# Fitting a minibinder to a spore cortex-lytic enzyme

The site on this spore cortex-lytic enzyme from Bacillota posed a mixed chemical problem. Aromatic rings and prolines offered nonpolar surface to cover, but they lay among polar side chains and backbone groups, which are costly to take out of water unless they find new hydrogen-bond partners.

Target sequence: MPKRIKPWLSVFLCIGCFGLLGGEYVSHAANAGKSSHGFTANDIRMMAQAVYGEARGEPYVGQVAIAAVILNRLESEQFPNTVSGVIFQPGAFTAVADGQIWLKPNETAKKAVMDAINGWDPTGNCLYYFNPATATSKWIWSRPQVKRIGKHIFCK

Starting binder, 68 residues: QTPDELYREFERAWLDFFERFAGRDIYRLEPYMPEMNRIYREFEQSADPESMRRAFREFLRLMERAEQ

Every structure here, like every gain or loss in binding, was a computational estimate rather than a measurement. Each mutant was made from the best design so far, called the parent sequence, and compared with it.

## Mutant 1: L15N and N37A

In binder helix 1, L15 packed against target P80 and G85. In helix 2, N37 hydrogen-bonded to the backbone of target V96 and A97. Predicted binding worsened greatly with these swaps, and no reliable pose emerged. Lost nonpolar packing, lost hydrogen bonds or both could have been responsible.

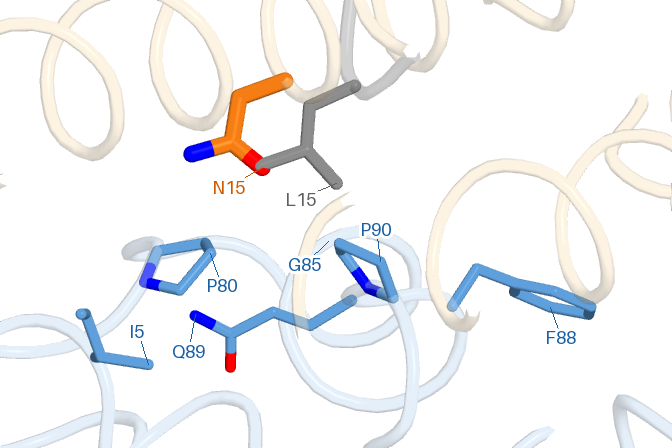
L15N near target P80 and G85, with the old side chain gray, the new one orange and target residues blue. Dashes in these pictures mark polar contacts in a single prediction; the description keeps to bonds found in a majority of the models.

## Mutant 2: L15F

This time the binder's L15, over target P80 and G85, changed alone. Upon the swap, the complex was predicted to form less readily. The binder could not be placed confidently, but a rigid ring may have fitted this spot less well than leucine.

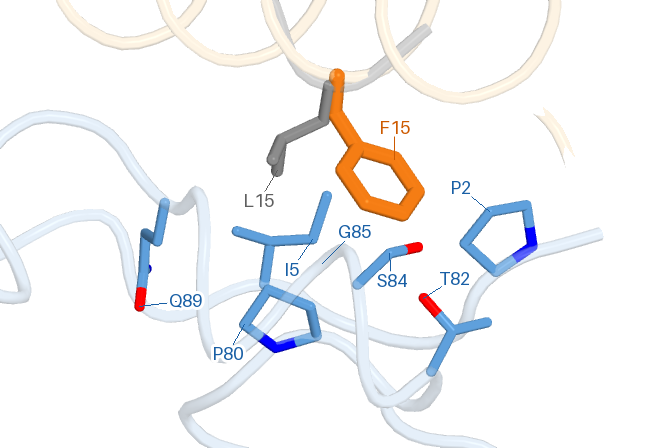
L15F laid onto the parent's pose, near target P80, G85 and Q89.

## Mutant 3: D4Q and I26F

The binder's D4, in helix 1, had no steady partner, while I26, in helix 2, nestled against target M46, F88 and W102. There was reason to expect weaker binding from this pair. The new pose was uncertain. Phenylalanine might have crowded the nonpolar cluster, though the lost charge at position 4 could also have mattered.

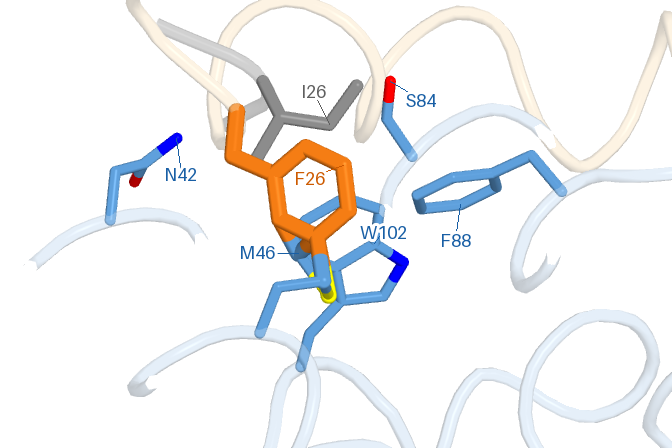
I26F beside target M46, F88 and W102.

## Mutant 4: E11F and N37A

In binder helix 1, E11 hydrogen-bonded to target Q89 and rested on P90, while binder N37 bonded to the backbone of target V96 and A97. Relative to the parent sequence, the swaps made the predicted interaction far weaker. No dependable pose remained. Neither new side chain could form hydrogen bonds, a plausible cost that could not be divided between them.

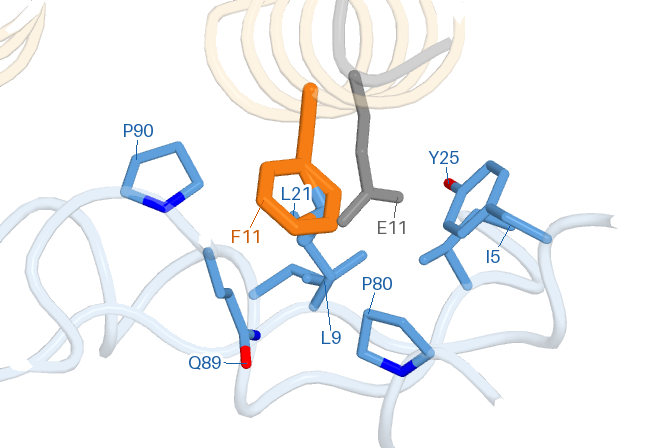
E11F near target Q89 and P90.

## Mutant 5: E44M

The binder's E44, in helix 2, made no lasting contact with the target. With methionine there, predicted binding worsened. The complex had no trustworthy pose, and the contacts did not explain the decline.

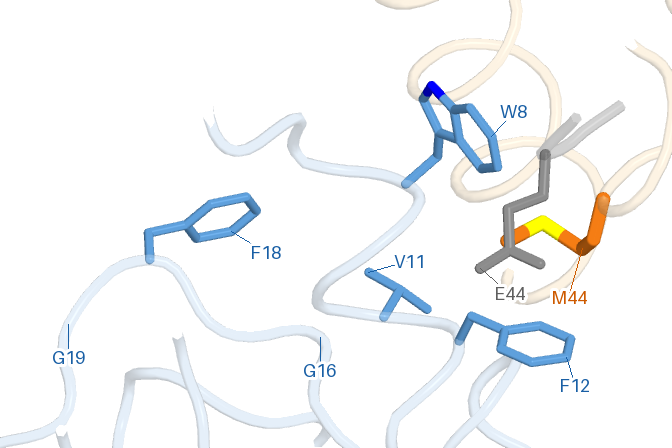
E44M with target W8, V11 and F12.

## Mutant 6: W14V and N37L

In binder helix 1, W14 hydrogen-bonded to the backbone of target F88 and lay against P90. Binder N37 held the target backbone at V96 and A97. Upon these swaps, the complex was predicted to form far less readily. Its geometry was unresolved, but valine and leucine could have left those backbone groups without polar partners, and valine offered much less packing surface than tryptophan.

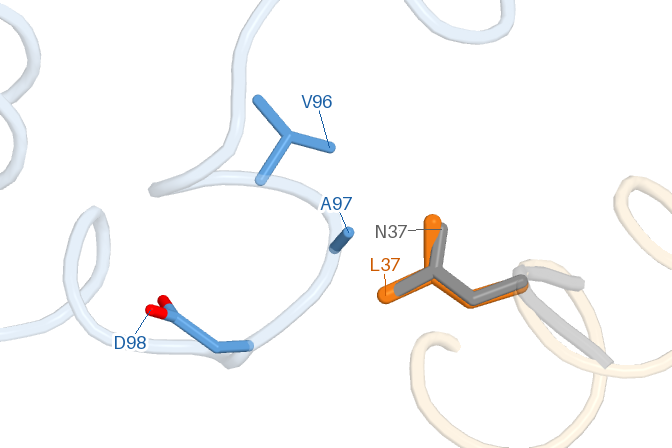
N37L laid onto the parent's pose, beside target V96, A97 and D98.

## Mutant 7: I26A

This swap shortened the binder side chain touching target M46, F88 and W102. There was reason to expect weaker binding. No pose could be trusted, but alanine was probably too small to reach across that nonpolar patch.

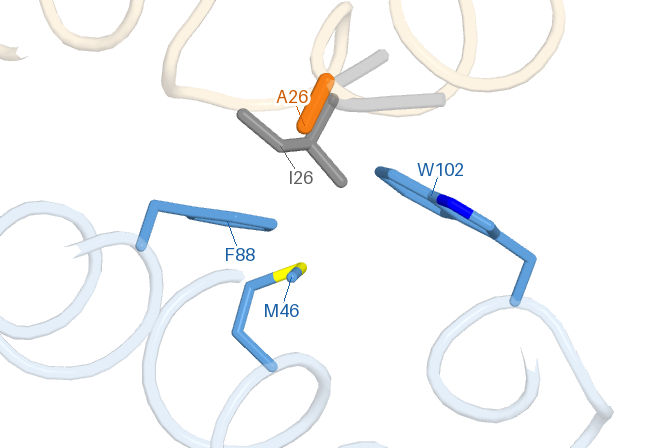
I26A with target M46, F88 and W102.

## Mutant 8: E30F

The binder's E30, in helix 2, lay against target W102. Relative to the parent sequence, E30F made the predicted interaction far weaker. The binder had no well-defined placement. Glutamate can pack with its flexible carbon chain while keeping its polar tip in water, an arrangement that a bulky ring probably could not copy.

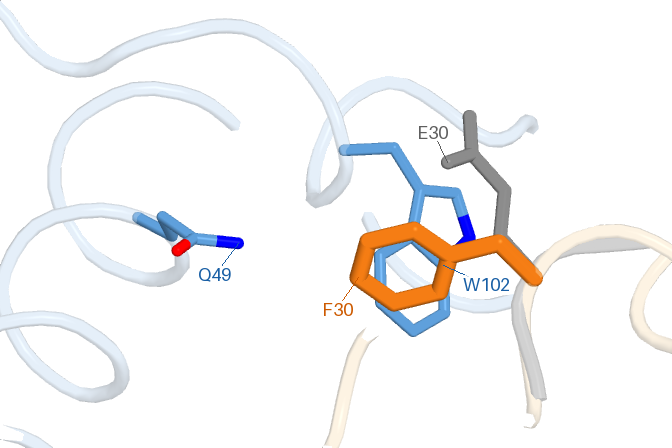
E30F laid onto the parent's pose, near target Q49 and W102.

## Mutant 9: E44R

The parent sequence was still the starting design, whose E44 lacked a steady target partner. With arginine there, predicted binding improved. The pose shifted, binder R44 packed against target L9, and binder Y7 gained contact with target W8. Since methionine had not helped, arginine's reach or positive charge probably mattered more than simply removing the acid. E44R was carried forward.

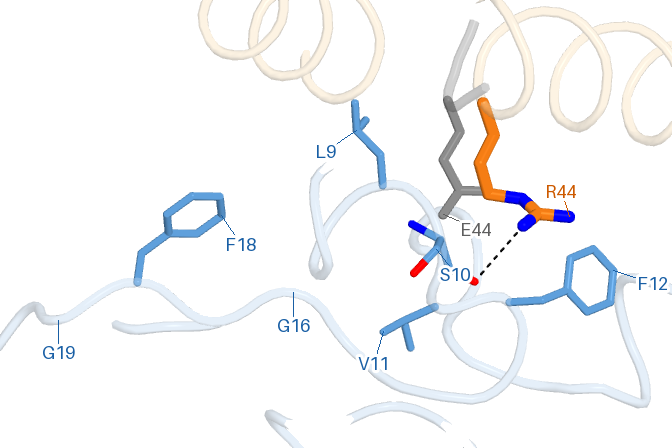
E44R near target L9, V11 and F12.

## Mutant 10: I26V

In the new parent sequence, I26 still touched target M46, F88 and W102. Upon its swap to valine, the complex was predicted to form less readily. The binder moved, and V26 kept only F88. Together with the alanine result, this suggested that isoleucine's full length was needed to span the patch.

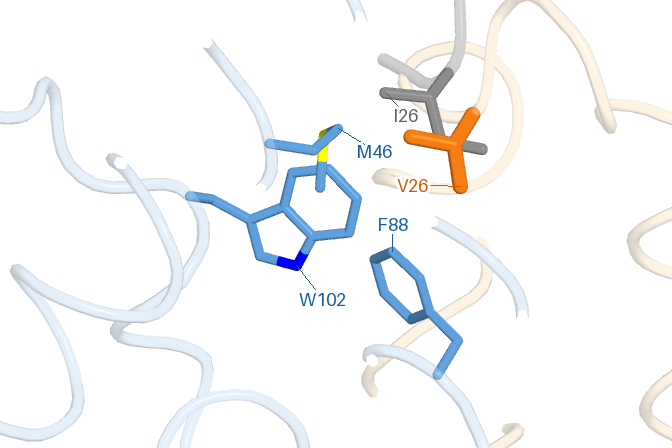
I26V beside target M46, F88 and W102.

## Mutant 11: Y7V and F18W

Both positions lay in binder helix 1, with Y7 against target W8 and L9, and F18 against target F88. There was reason to expect much weaker binding. No convincing pose was found. Valine may have given up packing, or tryptophan may have been too bulky, and the pair did not separate these possibilities.

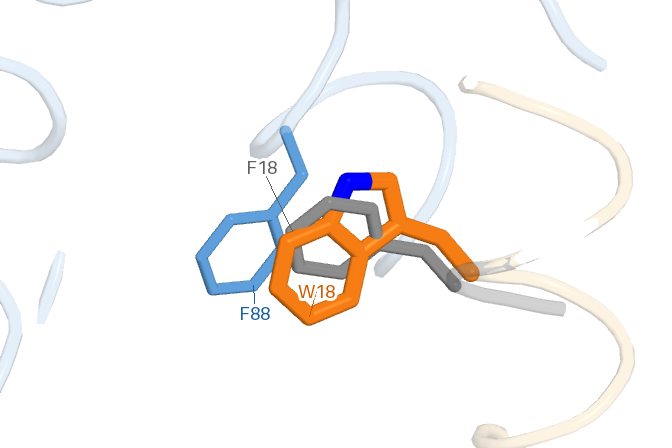
F18W laid onto the parent's pose, next to target F88.

## Mutant 12: Y7N and E30Q

Binder Y7 rested on target W8 and L9, and binder E30 on target W102. Relative to the parent sequence, the swaps weakened the predicted interaction. In a shifted pose, Q30 still met W102, but N7 only grazed W8, and binder E11 lost its packing on target P90. This hinted at a cost from removing the tyrosine ring, without excluding an effect of E30Q.

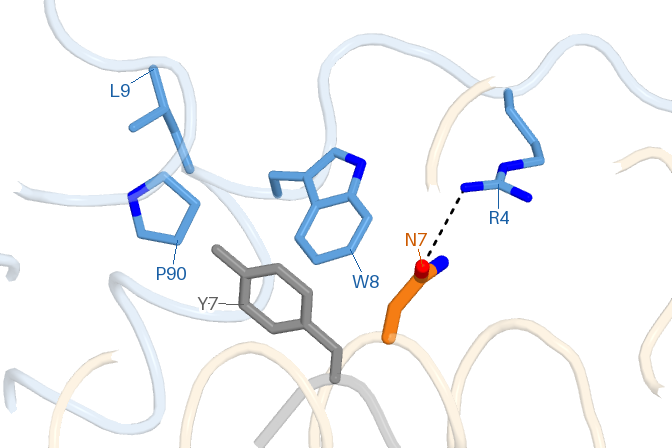
Y7N near target W8, L9 and P90.

## Mutant 13: Y27K

The binder's Y27, in helix 2, hydrogen-bonded to target R45 and Q49 and packed against R45 and W102. With lysine there, predicted binding worsened. K27 merely brushed W102, and binder Y7 lost contact with target W8. Lysine apparently could not replace a ring bearing a hydroxyl, and its positive charge may have been unwelcome near R45.

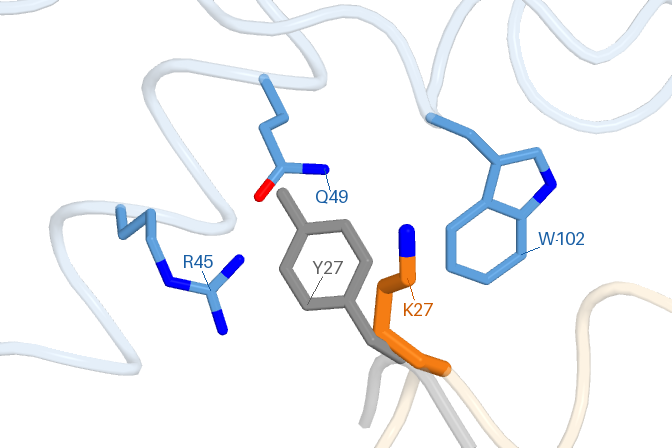
Y27K with target R45, Q49 and W102.

## Mutant 14: R24Q and Y40W

R24, in a binder loop, made only glancing contact with target N42, while Y40, in helix 2, covered target P90 and G91. Upon these swaps, the complex was predicted to form more readily. The pose shifted, though both new residues kept the same partners. A broader ring may have covered the proline and glycine better, but a contribution from Q24 remained possible. Both swaps joined the parent sequence.

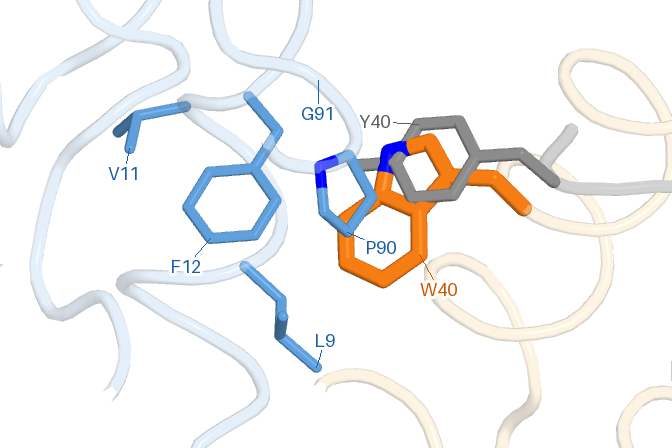
Y40W near target P90 and G91.

## Mutant 15: T2M and W40Y

T2, in a loop at the binder's start, had no steady target contact, and the newly added W40 lay on target P90 and G91. There was reason to expect far weaker binding. M2 found no steady partner, Y40 kept both contacts, and binder E19 gained a hydrogen bond to target T82 as the pose moved. These contacts did not explain so large a loss. The result fitted a preference for tryptophan, although position 40 again had not changed alone.

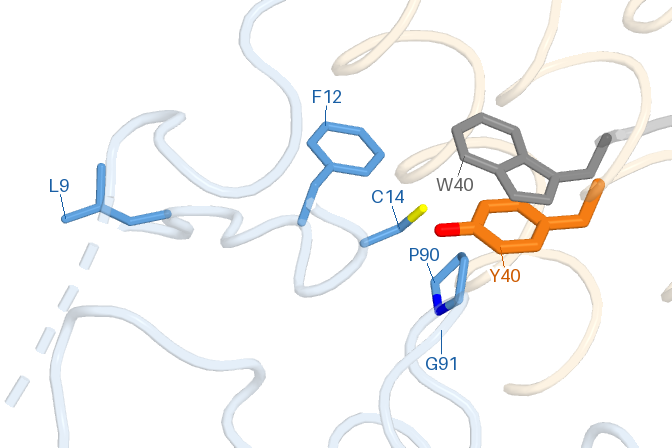
W40Y near target P90 and G91.

## Mutant 16: E11Y and Y27F

Binder E11 hydrogen-bonded to target Q89 and packed against Q89 and P90. Binder Y27 bonded to target Q49 and leaned on W102. Relative to the parent sequence, the pair made the predicted interaction much weaker. The binder's placement became uncertain. Replacing the acid with a large ring may have disrupted the Q89 bond, while phenylalanine lacked the hydroxyl for Q49.

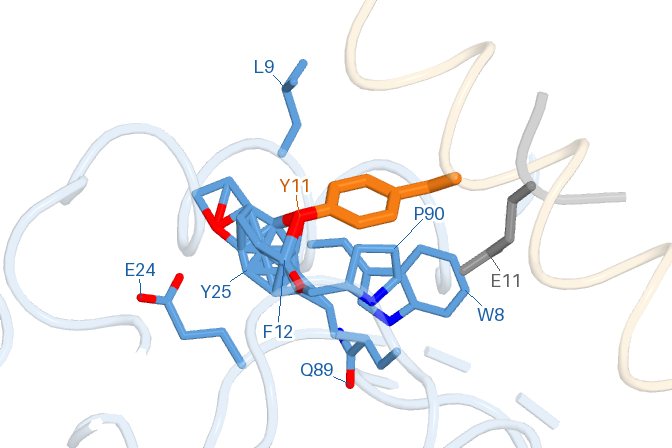
E11Y near target Q89 and P90.

## Mutant 17: F18Y

This swap added a hydroxyl to binder F18, which touched target F88. Predicted binding worsened sharply. No reliable pose was available, but the hydroxyl may have crowded the interface or been buried without a partner.

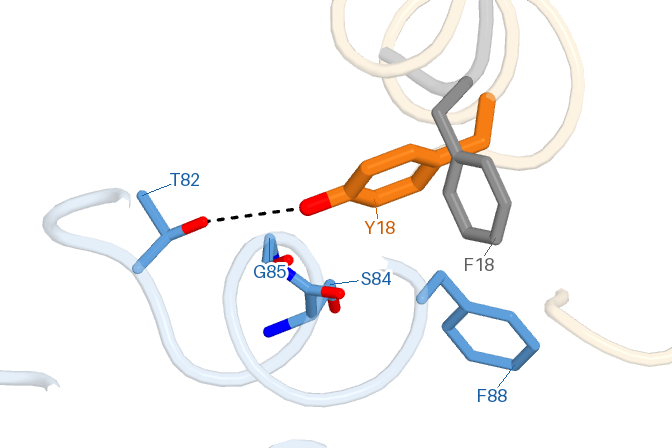
F18Y with target T82, S84, G85 and F88.

## Mutant 18: F18I

The same binder ring, against target F88, gave way to a smaller, branched side chain. Upon this swap, the complex was predicted to form far more readily. I18 kept the F88 contact while the pose shifted. Binder E19 gained hydrogen bonds to target T82 and S84 and packed on T82, although binder E11 lost its packing on target P90. A compact nonpolar residue may have let helix 1 settle more favorably, which would also fit the losses in the tyrosine and tryptophan mutants. F18I was kept.

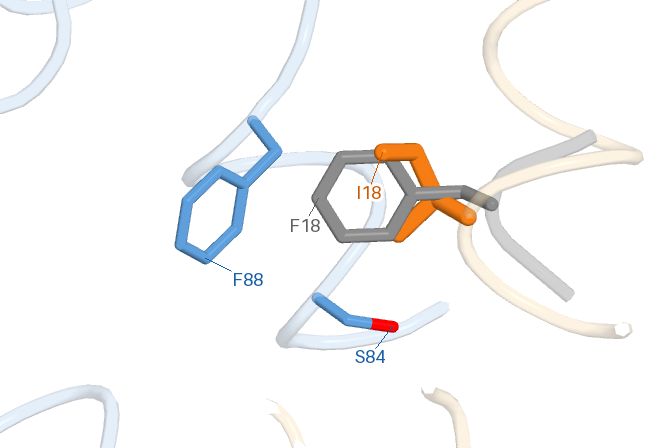
F18I beside target S84 and F88.

## The resulting design

The best design was mutant 18, which carried F18I, R24Q, Y40W and E44R and was predicted to bind far better than the start.

Final sequence: QTPDELYREFERAWLDFIERFAGQDIYRLEPYMPEMNRIWREFRQSADPESMRRAFREFLRLMERAEQ

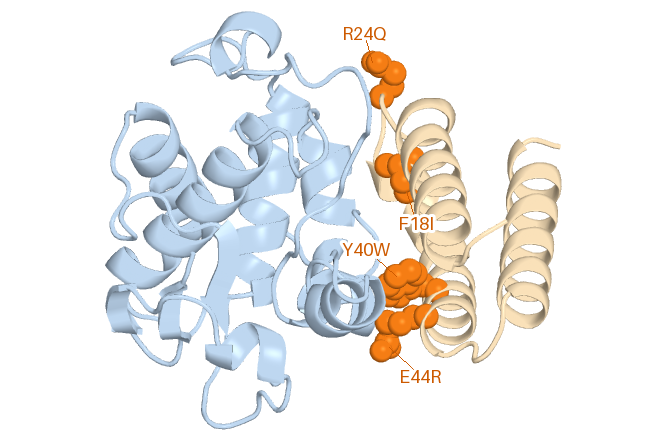
The whole final complex, with the target pale blue, the binder pale orange and side chains that differ from the start as orange spheres.

## What this target wanted from a binder

The predictions favored carefully sized nonpolar side chains around target F88 and W102. Isoleucine did best among the residues tried at binder positions 18 and 26. Binder Y27, L29, E30 and M33 completed that surface in the final model, though L29 and M33 were never varied. Nearby, the favored binder placed L15 on target P80 and G85, and the broad rings of W14 and W40 on target P90.

The predictions also favored keeping hydrogen-bond partners around this packing: binder W14 and N37 for the target backbone, E11 for target Q89, and E19 for target T82 and S84. The evidence for E11, W14, N37 and W40 came from paired swaps, and that for E19 from modelled contacts alone. Arginine was preferred at binder position 44, although its contact with target L9 did not persist in the final interface.

The changes to avoid in the binder, according to these predictions, were shortening I26, enlarging the ring at position 18, putting phenylalanine at 15 or 30, replacing Y27 with lysine, and trading hydrogen-bonding groups for nonpolar ones. Size and placement appeared to matter more than added hydrophobic bulk.